Interviewer: The binder covers a patch of hydroxyisourate hydrolase made of strands and loops, where valines and aromatic rings lie near a lysine. It is a helical minibinder of 83 residues.

Target sequence: MNAGISIHVVDVATGKVAEGLTVSVERLKDGNRELTCAGQIAANGLFAELADHSEMFEPGQYEVCLDVADFYRAQGIQLPQVPFLDVLVYRFGLDDPQQHYHLPFKLTAWGLSCFRGGA

Starting binder: SEELKEQLREALSNLVNQIEDPDDRKIVAEIAKKAMKKVEKGEVKEAERFVMEQAQKHSGNMNVFMNLISILMAIEYYDFMAQ

Predicted complex (target, then binder):
């Protein structure tokens, strides 16, 4: 069991994992943004890129960016010219680097939920 | 439309089938089934209210609660798309 961040994403409109959704994770420090990693949701619904970084998260503020509009457009969904969700940004605090922070995102093109899991 | 209803049926089935705990899955499946029957009758807002009430009733079981919120989100998406 690794400390750090894990991300799982489900497309609630189909009930299937959001395979191919583009994800990035950045750390916010002293007014700067430092990219931690970027990639895509895998076939198991997890952002696999985080496995390579699971030991190296420091206490601080982080942002997860999800390219929601691009994901739904790639599936053939007709979105408004200005989509309601474009890049979804989820900012959270990581206080205890010994804990695991699991972020299970549930999405549609018009909504999200996420309740932290892990510990 | 009937296409949107079929999409919702499939989404609810997928969401239920992903629940690993068999007792939790049984609870969510029964609630999803009742909610879908209301949608079939055109009672979409009633379906949403019913699932929200069930989520509150099961708030002491986080896995059931979180999965009922997913069921609710799927129905709300259907409701939005059907307008």
């Amino acid at each position: 069991m690794n400390a750090g961040i894990s991300i799982h994403v489900v497309d609630v409109a189909t009930g299937k994992v959001a395979e191919g959704l583009t994800v990035s994770v950045e750390r916010l420090k002293d007014g700067n943004r430092e990219l931690t990693c970027a990639g895509q949701i895998a076939a198991n619904g997890l952002f696999a890129e985080l496995a390579d970084h699971s030991e190296m998260f420091e206490p601080g503020q982080y942002e997860v960016c999800l390219d929601v509009a691009d994901f739904y457009r790639a599936q053939g969904i007709q979105l408004p010219q200005v989509p309601f969700l474009d890049v979804l940004v989820y900012r959270f605090g990581l206080d205890d680097p010994q804990q695991h922070y699991h972020l299970p995102f549930k999405l549609t093109a018009w909504g999200l939920s996420c309740f932290r899991g892990g510990a | 439309s009937e296409e949107l209803k079929e999409q919702l049926r499939e989404a609810l089935s997928n969401l239920v089938n992903q629940i690993e705990d068999p007792d939790d899955r049984k609870i969510v499946a029964e609630i999803a089934k009742k909610a879908m029957k209301k949608v079939e009758k055109g009672e979409v807002k009633e379906a949403e209210r019913f699932v929200m009430e069930q989520a509150q009733k099961h708030s002491g079981n986080m896995n059931v609660f979180m999965n009922l919120i997913s069921i609710l989100m799927a129905i709300e998406y259907y409701d939005f798309m059907a307008q």

How do the two meet?

Designer: Every structure and binding effect here is computed, not measured. The binder's helix 1 lies against target T14 and G15, while helix 4 spans target V12, A13 and several residues from K106 to F115.

Interviewer: Binder A11, in helix 1, rests against target T14. Would you expect A11D to loosen the hold?

Designer: Yes, the predicted hold is far looser, and the binder has no reliable placement. Aspartate may be too large or too polar for this spot.

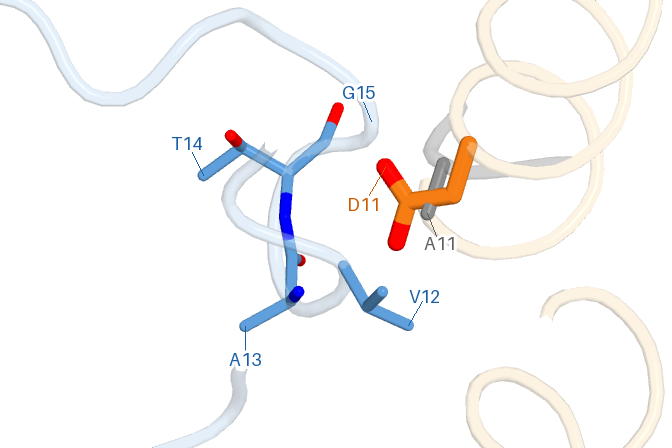
A11D is shown near target V12, A13, T14 and G15, with the old side chain gray, the new one orange and the target blue. The close-ups each come from a single predicted structure, whose polar contacts are dashed; some don't hold up in repeat predictions, and the text doesn't count them.

Interviewer: How would binding shift with A11M at that same T14 contact?

Designer: It would probably weaken sharply, again with no dependable pose. Since a greasy replacement fares like a charged one, limited room is the likelier problem.

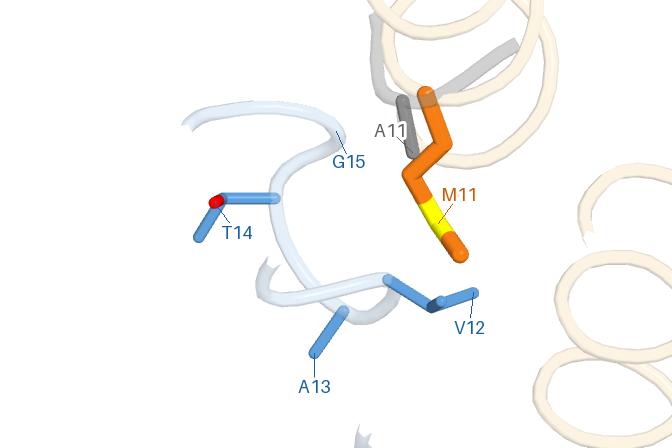
A11M is shown beside target V12 through G15.

Interviewer: A11G/L15F/F80I changes residues touching target T14, G15 and W110, respectively. True or false: binding changes very little.

Designer: False; predicted binding deteriorates greatly, and the complex is too uncertain to read. Glycine can destabilize a helix, but any of these swaps could be responsible.

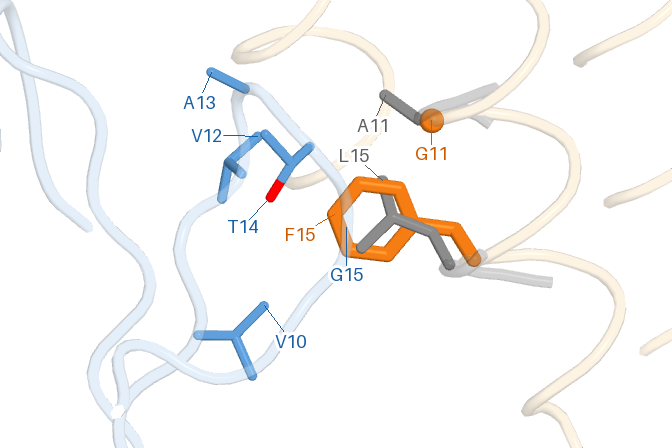
L15F and A11G are shown with target V10, V12, T14 and G15.

Interviewer: In helix 4, M66 lies against target F115. Does M66E retain, exceed or fall short of the starting design's binding?

Designer: It exceeds it in the prediction and becomes the best design so far. E66 keeps the F115 contact, and binder I69 now meets that ring too. Glutamate's carbon stem may preserve packing while its charge suits the neighborhood of target K106, though no salt bridge appears.

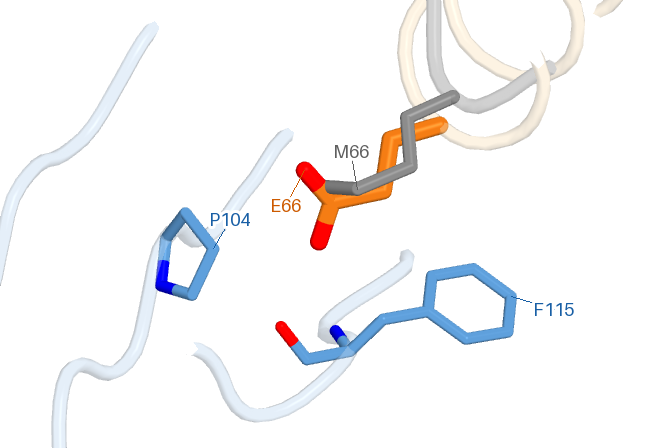
M66E is shown with target P104 and F115.

Interviewer: Binder E10 grazes target T14, N14 hydrogen-bonds to the T14 backbone and touches G15, and M73 nestles among target V12, K106, L107 and L112. Would adding E10Y/N14F/M73H loosen the hold?

Designer: Yes, the modelled hold loosens greatly, leaving no trustworthy pose. Phenylalanine cannot make asparagine's side-chain hydrogen bond, and histidine is more polar than methionine; either could matter.

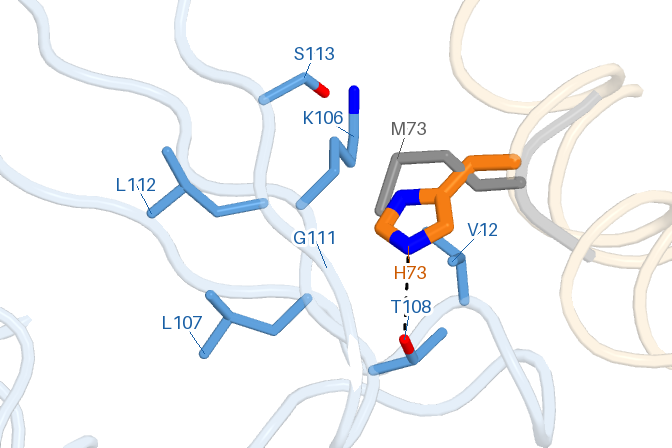
M73H is shown among target V12, K106, L107 and L112.

Interviewer: E66M/S70D/M73D alters the F115 contact, that same M73 site, and S70, which brushes target V12 and K106. How would binding shift?

Designer: It would likely weaken a great deal, and no clear arrangement emerges. Burying aspartate in place of M73 is a plausible cost, but the helpful E66 is also gone.

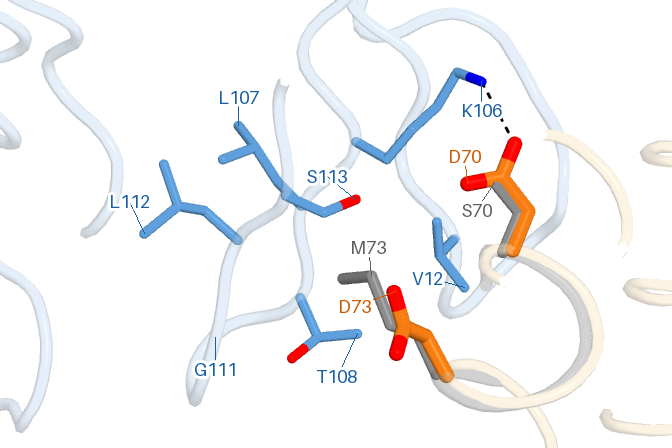
M73D and S70D are shown near target V12, K106, L107 and L112.

Interviewer: Binder E10 skims target T14, L15 touches G15 and F80 touches W110. True or false: E10D/L15E/F80A makes little difference.

Designer: False; computed binding is far poorer, with no settled pose. Charging one nonpolar contact and shrinking another may remove too much packing.

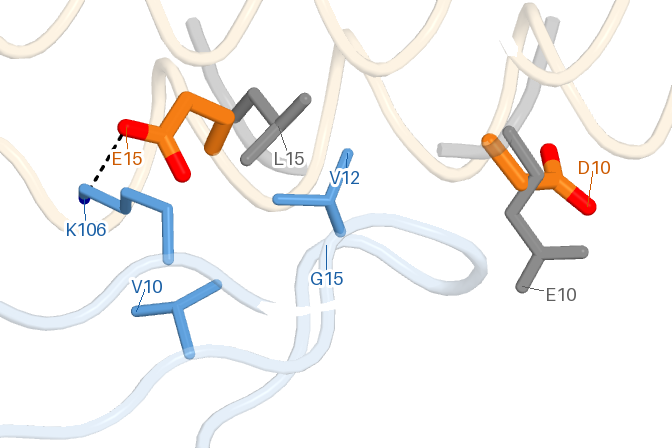
L15E and E10D are shown with target V10, V12, G15 and K106.

Interviewer: K37, in the binder's helix 2, makes no lasting target contact. Does K37E retain, exceed or fall short of the best design so far?

Designer: It retains about the same predicted binding and is not kept. Glutamate makes no lasting contact either, which probably explains why reversing the charge matters little.

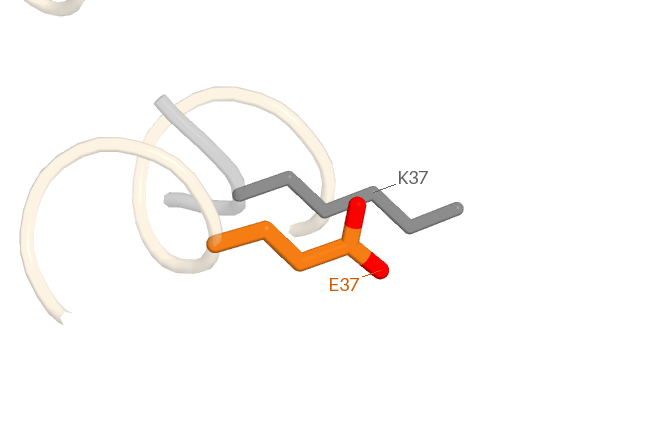
K37E is shown with no target residue close enough to draw.

Interviewer: Q18, in helix 1, hydrogen-bonds to the backbone of target G15. Would you expect Q18L to loosen the hold?

Designer: No, it tightens the predicted hold and joins M66E in the best design so far. Leucine gives up the hydrogen bond and settles against target V10. Covering that valine may be worth more than a bond for which water competes.

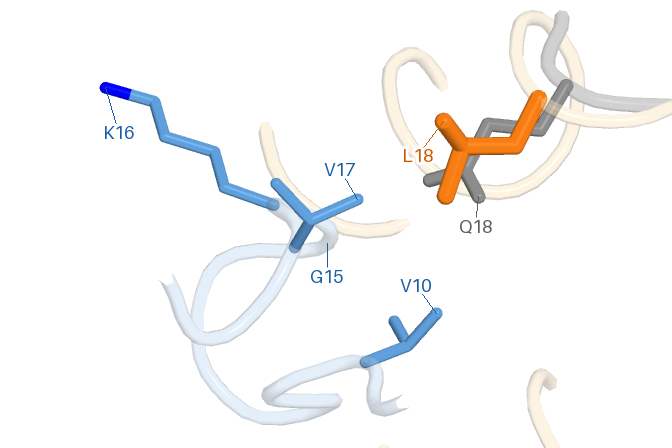
Q18L is shown with target V10, G15, K16 and V17.

Interviewer: E2, early in helix 1, has no regular partner on the target. How would binding shift with E2Q?

Designer: It would probably not shift, so E2 stays. Glutamine also finds no partner. Binder I69 loses its contact with target F115, at no evident cost.

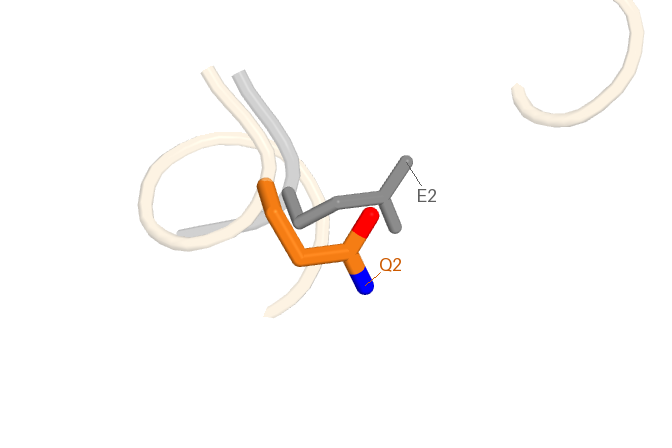
E2Q is shown with no target residue near enough to include.

Interviewer: M62, in helix 4, has no consistent target contact in this design. True or false: M62F changes binding very little.

Designer: True, as modelled, and the swap is not carried forward. The ring reaches target F115 and G117, but the contacts do not explain why that brings no gain.

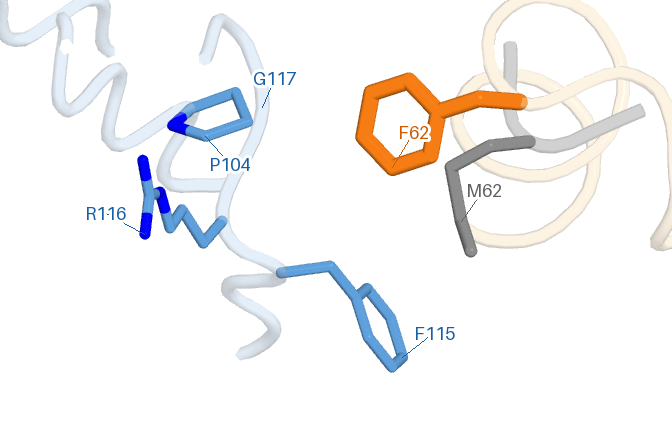
M62F is shown with target P104, F115, R116 and G117.

Interviewer: Binder L15 now touches target V12 and G15, M73 meets V12, K106, L107, L112 and S113, and A74 grazes V12. Does L15Y/M73Y/A74Y match, beat or trail the best design so far?

Designer: It trails far behind in predicted binding. Y15 meets target V10 and K106 and forms a backbone-to-backbone hydrogen bond with G15. Y73 hydrogen-bonds to target T108 and the L112 backbone but leaves L107, while Y74 covers V12 and G15. Other contacts form too, yet binder Y77 loses target W110. The bulky rings may force a poorer overall fit despite the new bonds.

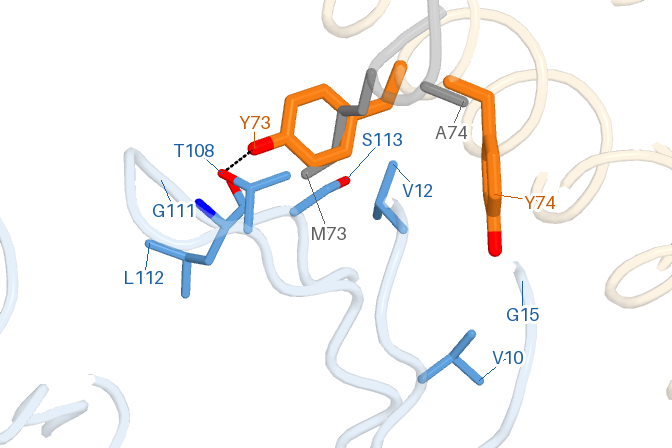
M73Y and A74Y are shown with target V12, G15, T108 and L112.

Interviewer: Binder A11 sits against target T14, A74 brushes V12, and Y77 lies across A13, T108 and W110. Would A11Y/A74F/Y77Q loosen the hold?

Designer: Yes, the expected hold is far weaker, with no credible placement. Crowding at position 11 would fit the earlier swaps, though a larger residue at 74 or the loss of Y77's ring could also contribute.

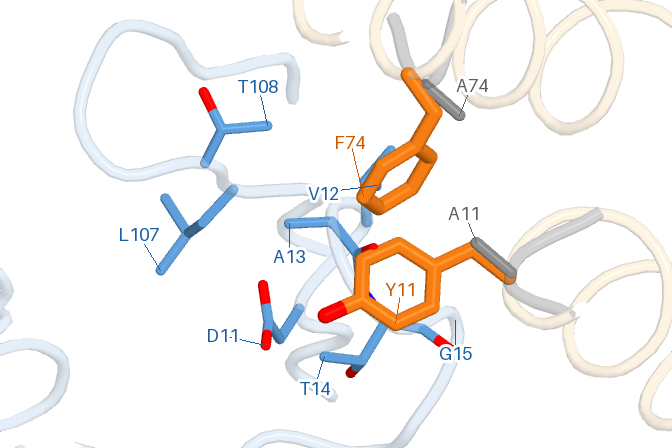
A11Y and A74F are laid onto the earlier design's pose near target V12, A13, T14 and G15.

Interviewer: At this stage binder L18 touches target V10, E66 touches P104 and I69 touches F115. How would binding respond to L18Q/E66M/I69T?

Designer: It would likely fall steeply. M66 returns to target F115, but Q18 only skims V10 and G15, and T69 hardly reaches S113. Both earlier gains are undone together, so threonine's own effect is unclear.

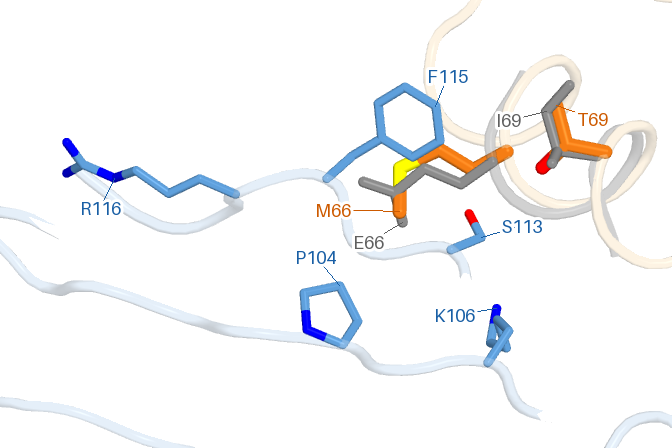
E66M and I69T are shown with target P104, K106, S113 and F115.

Interviewer: In helix 1, L8 has no stable target contact and E10 grazes target T14, while E66 in helix 4 rests on P104. True or false: L8N/E10Q/E66D changes binding very little.

Designer: False; predicted binding improves greatly, making this the best design so far. D66 forms a salt bridge with target K106, and binder Y78 gains a hydrogen bond to the target's A13 backbone. N8 and Q10 engage the target no more than their predecessors. The shorter acid may place its charge better, but no variant isolates it, and all three swaps carry forward.

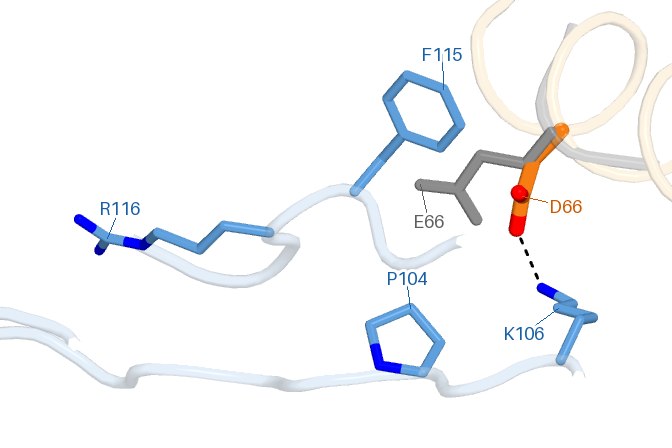
E66D is shown with target P104, K106, F115 and R116.

Interviewer: D66M/M73D/Y78F changes the residues making those new bonds, plus the methionine among target V12, K106, L107 and L112. Does it retain, exceed or fall short of that binding?

Designer: It falls far short in the prediction. M66 touches target P104 and F115 without the salt bridge, D73 trades its packing for a hydrogen bond to S113, and F78 scarcely reaches A13. Binder S70 gains a hydrogen bond to target K106, while M62 loses an F115 contact present in the best design so far. The new polar bonds apparently cannot repay those losses.

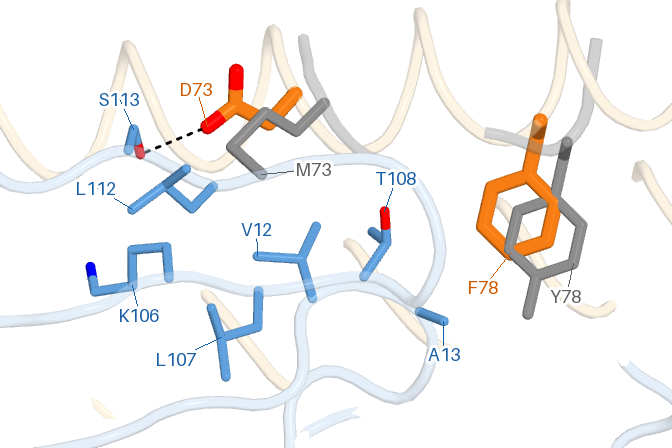
M73D and Y78F are shown with target V12, A13, K106 and S113.

Interviewer: Binder L18 leans on target V10. Would you expect L18Y to loosen the hold?

Designer: Yes, by a wide predicted margin. Tyrosine leaves V10 for target H8 and V17, hydrogen-bonding to H8 and the N44 backbone. Binder S70 and M73 gain contacts, but L15 loses target V12 and M62 loses F115. The longer side chain may shift the whole binder. Leucine outdoes both glutamine and tyrosine here, suggesting that a compact nonpolar group fits best.

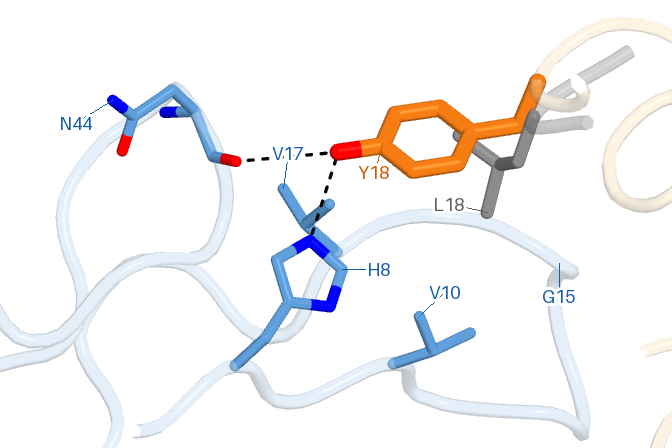
L18Y is shown with target H8, V10, V17 and N44.

Interviewer: Binder S70 brushes target V12 and K106, M73 occupies its site by L107 and L112, and F80 meets W110. How would binding shift with S70D/M73K/F80W?

Designer: It would likely weaken. D70 forms a salt bridge with target K106, but K73 touches only V12 and S113, and W80 just grazes W110. Despite some gains elsewhere, binder L15, M62 and Y77 lose target V12, F115 and W110, respectively. An added charge pair seems unable to offset the disturbed nonpolar packing.

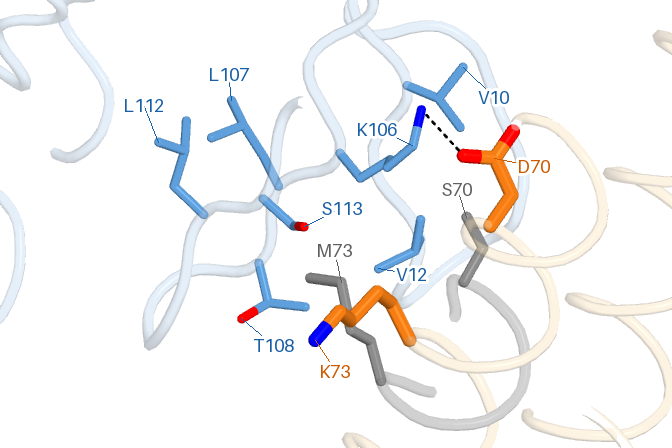
M73K and S70D are shown with target V12, K106, L112 and S113.

Interviewer: Binder D66 pairs with target K106, S70 skims V12 and K106, and A74 skims V12. True or false: D66M/S70D/A74D leaves binding much the same.

Designer: False; computed binding deteriorates severely, and the pose is unresolved. Removing D66's salt bridge and placing acids beside a valine are both plausible causes.

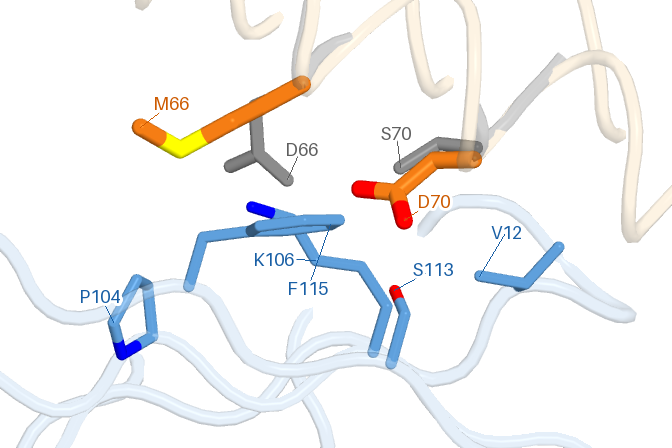
D66M and S70D are laid onto the earlier design's pose near target V12, P104, K106 and F115.

Interviewer: Which design is best overall?

Designer: The one carrying L8N/E10Q/Q18L/M66D relative to the start. Its predicted binding is far better, and its interface is modelled with confidence.

Final binder: SEELKEQNRQALSNLVNLIEDPDDRKIVAEIAKKAMKKVEKGEVKEAERFVMEQAQKHSGNMNVFDNLISILMAIEYYDFMAQ

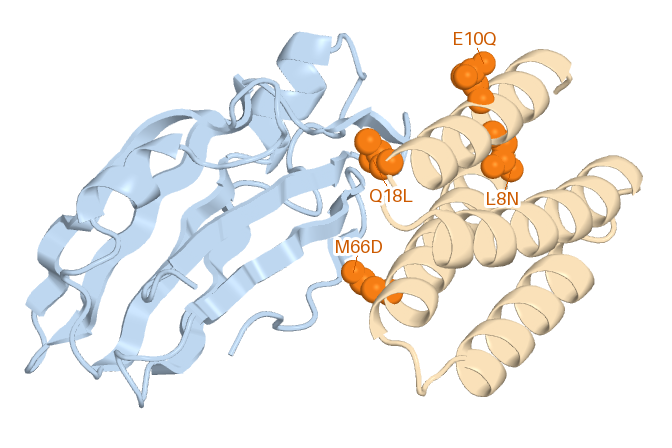
The whole final complex is shown with the target pale blue, the binder pale orange and the side chains that differ from the start as orange spheres.

Interviewer: What does this target want from a binder?

Designer: The predictions favor close nonpolar packing with a well-placed acid. On helix 1, that means a small alanine at 11 against target T14, N14 bonding to the T14 backbone, and leucines at 15 and 18 covering target V12 and V10.

On helix 4, they favor an acid at 66, with aspartate reaching target K106, and methionine at 73 among target V12, K106, L107 and L112. Binder M62, F65 and I69 gather around target F115, binder Y77, F80 and M81 cover W110, and Y78 bonds to the A13 backbone. The evidence is most direct at 11, 18 and 66, where single swaps change the outcome; the rest comes from combined swaps or contacts alone.

The predictions argue against enlarging position 11, putting tyrosine at 18 and, less certainly, placing a charge or ring at 73. Extra hydrogen bonds or salt bridges are not expected to help when they cost the binder its fit against the target's valines and aromatic rings.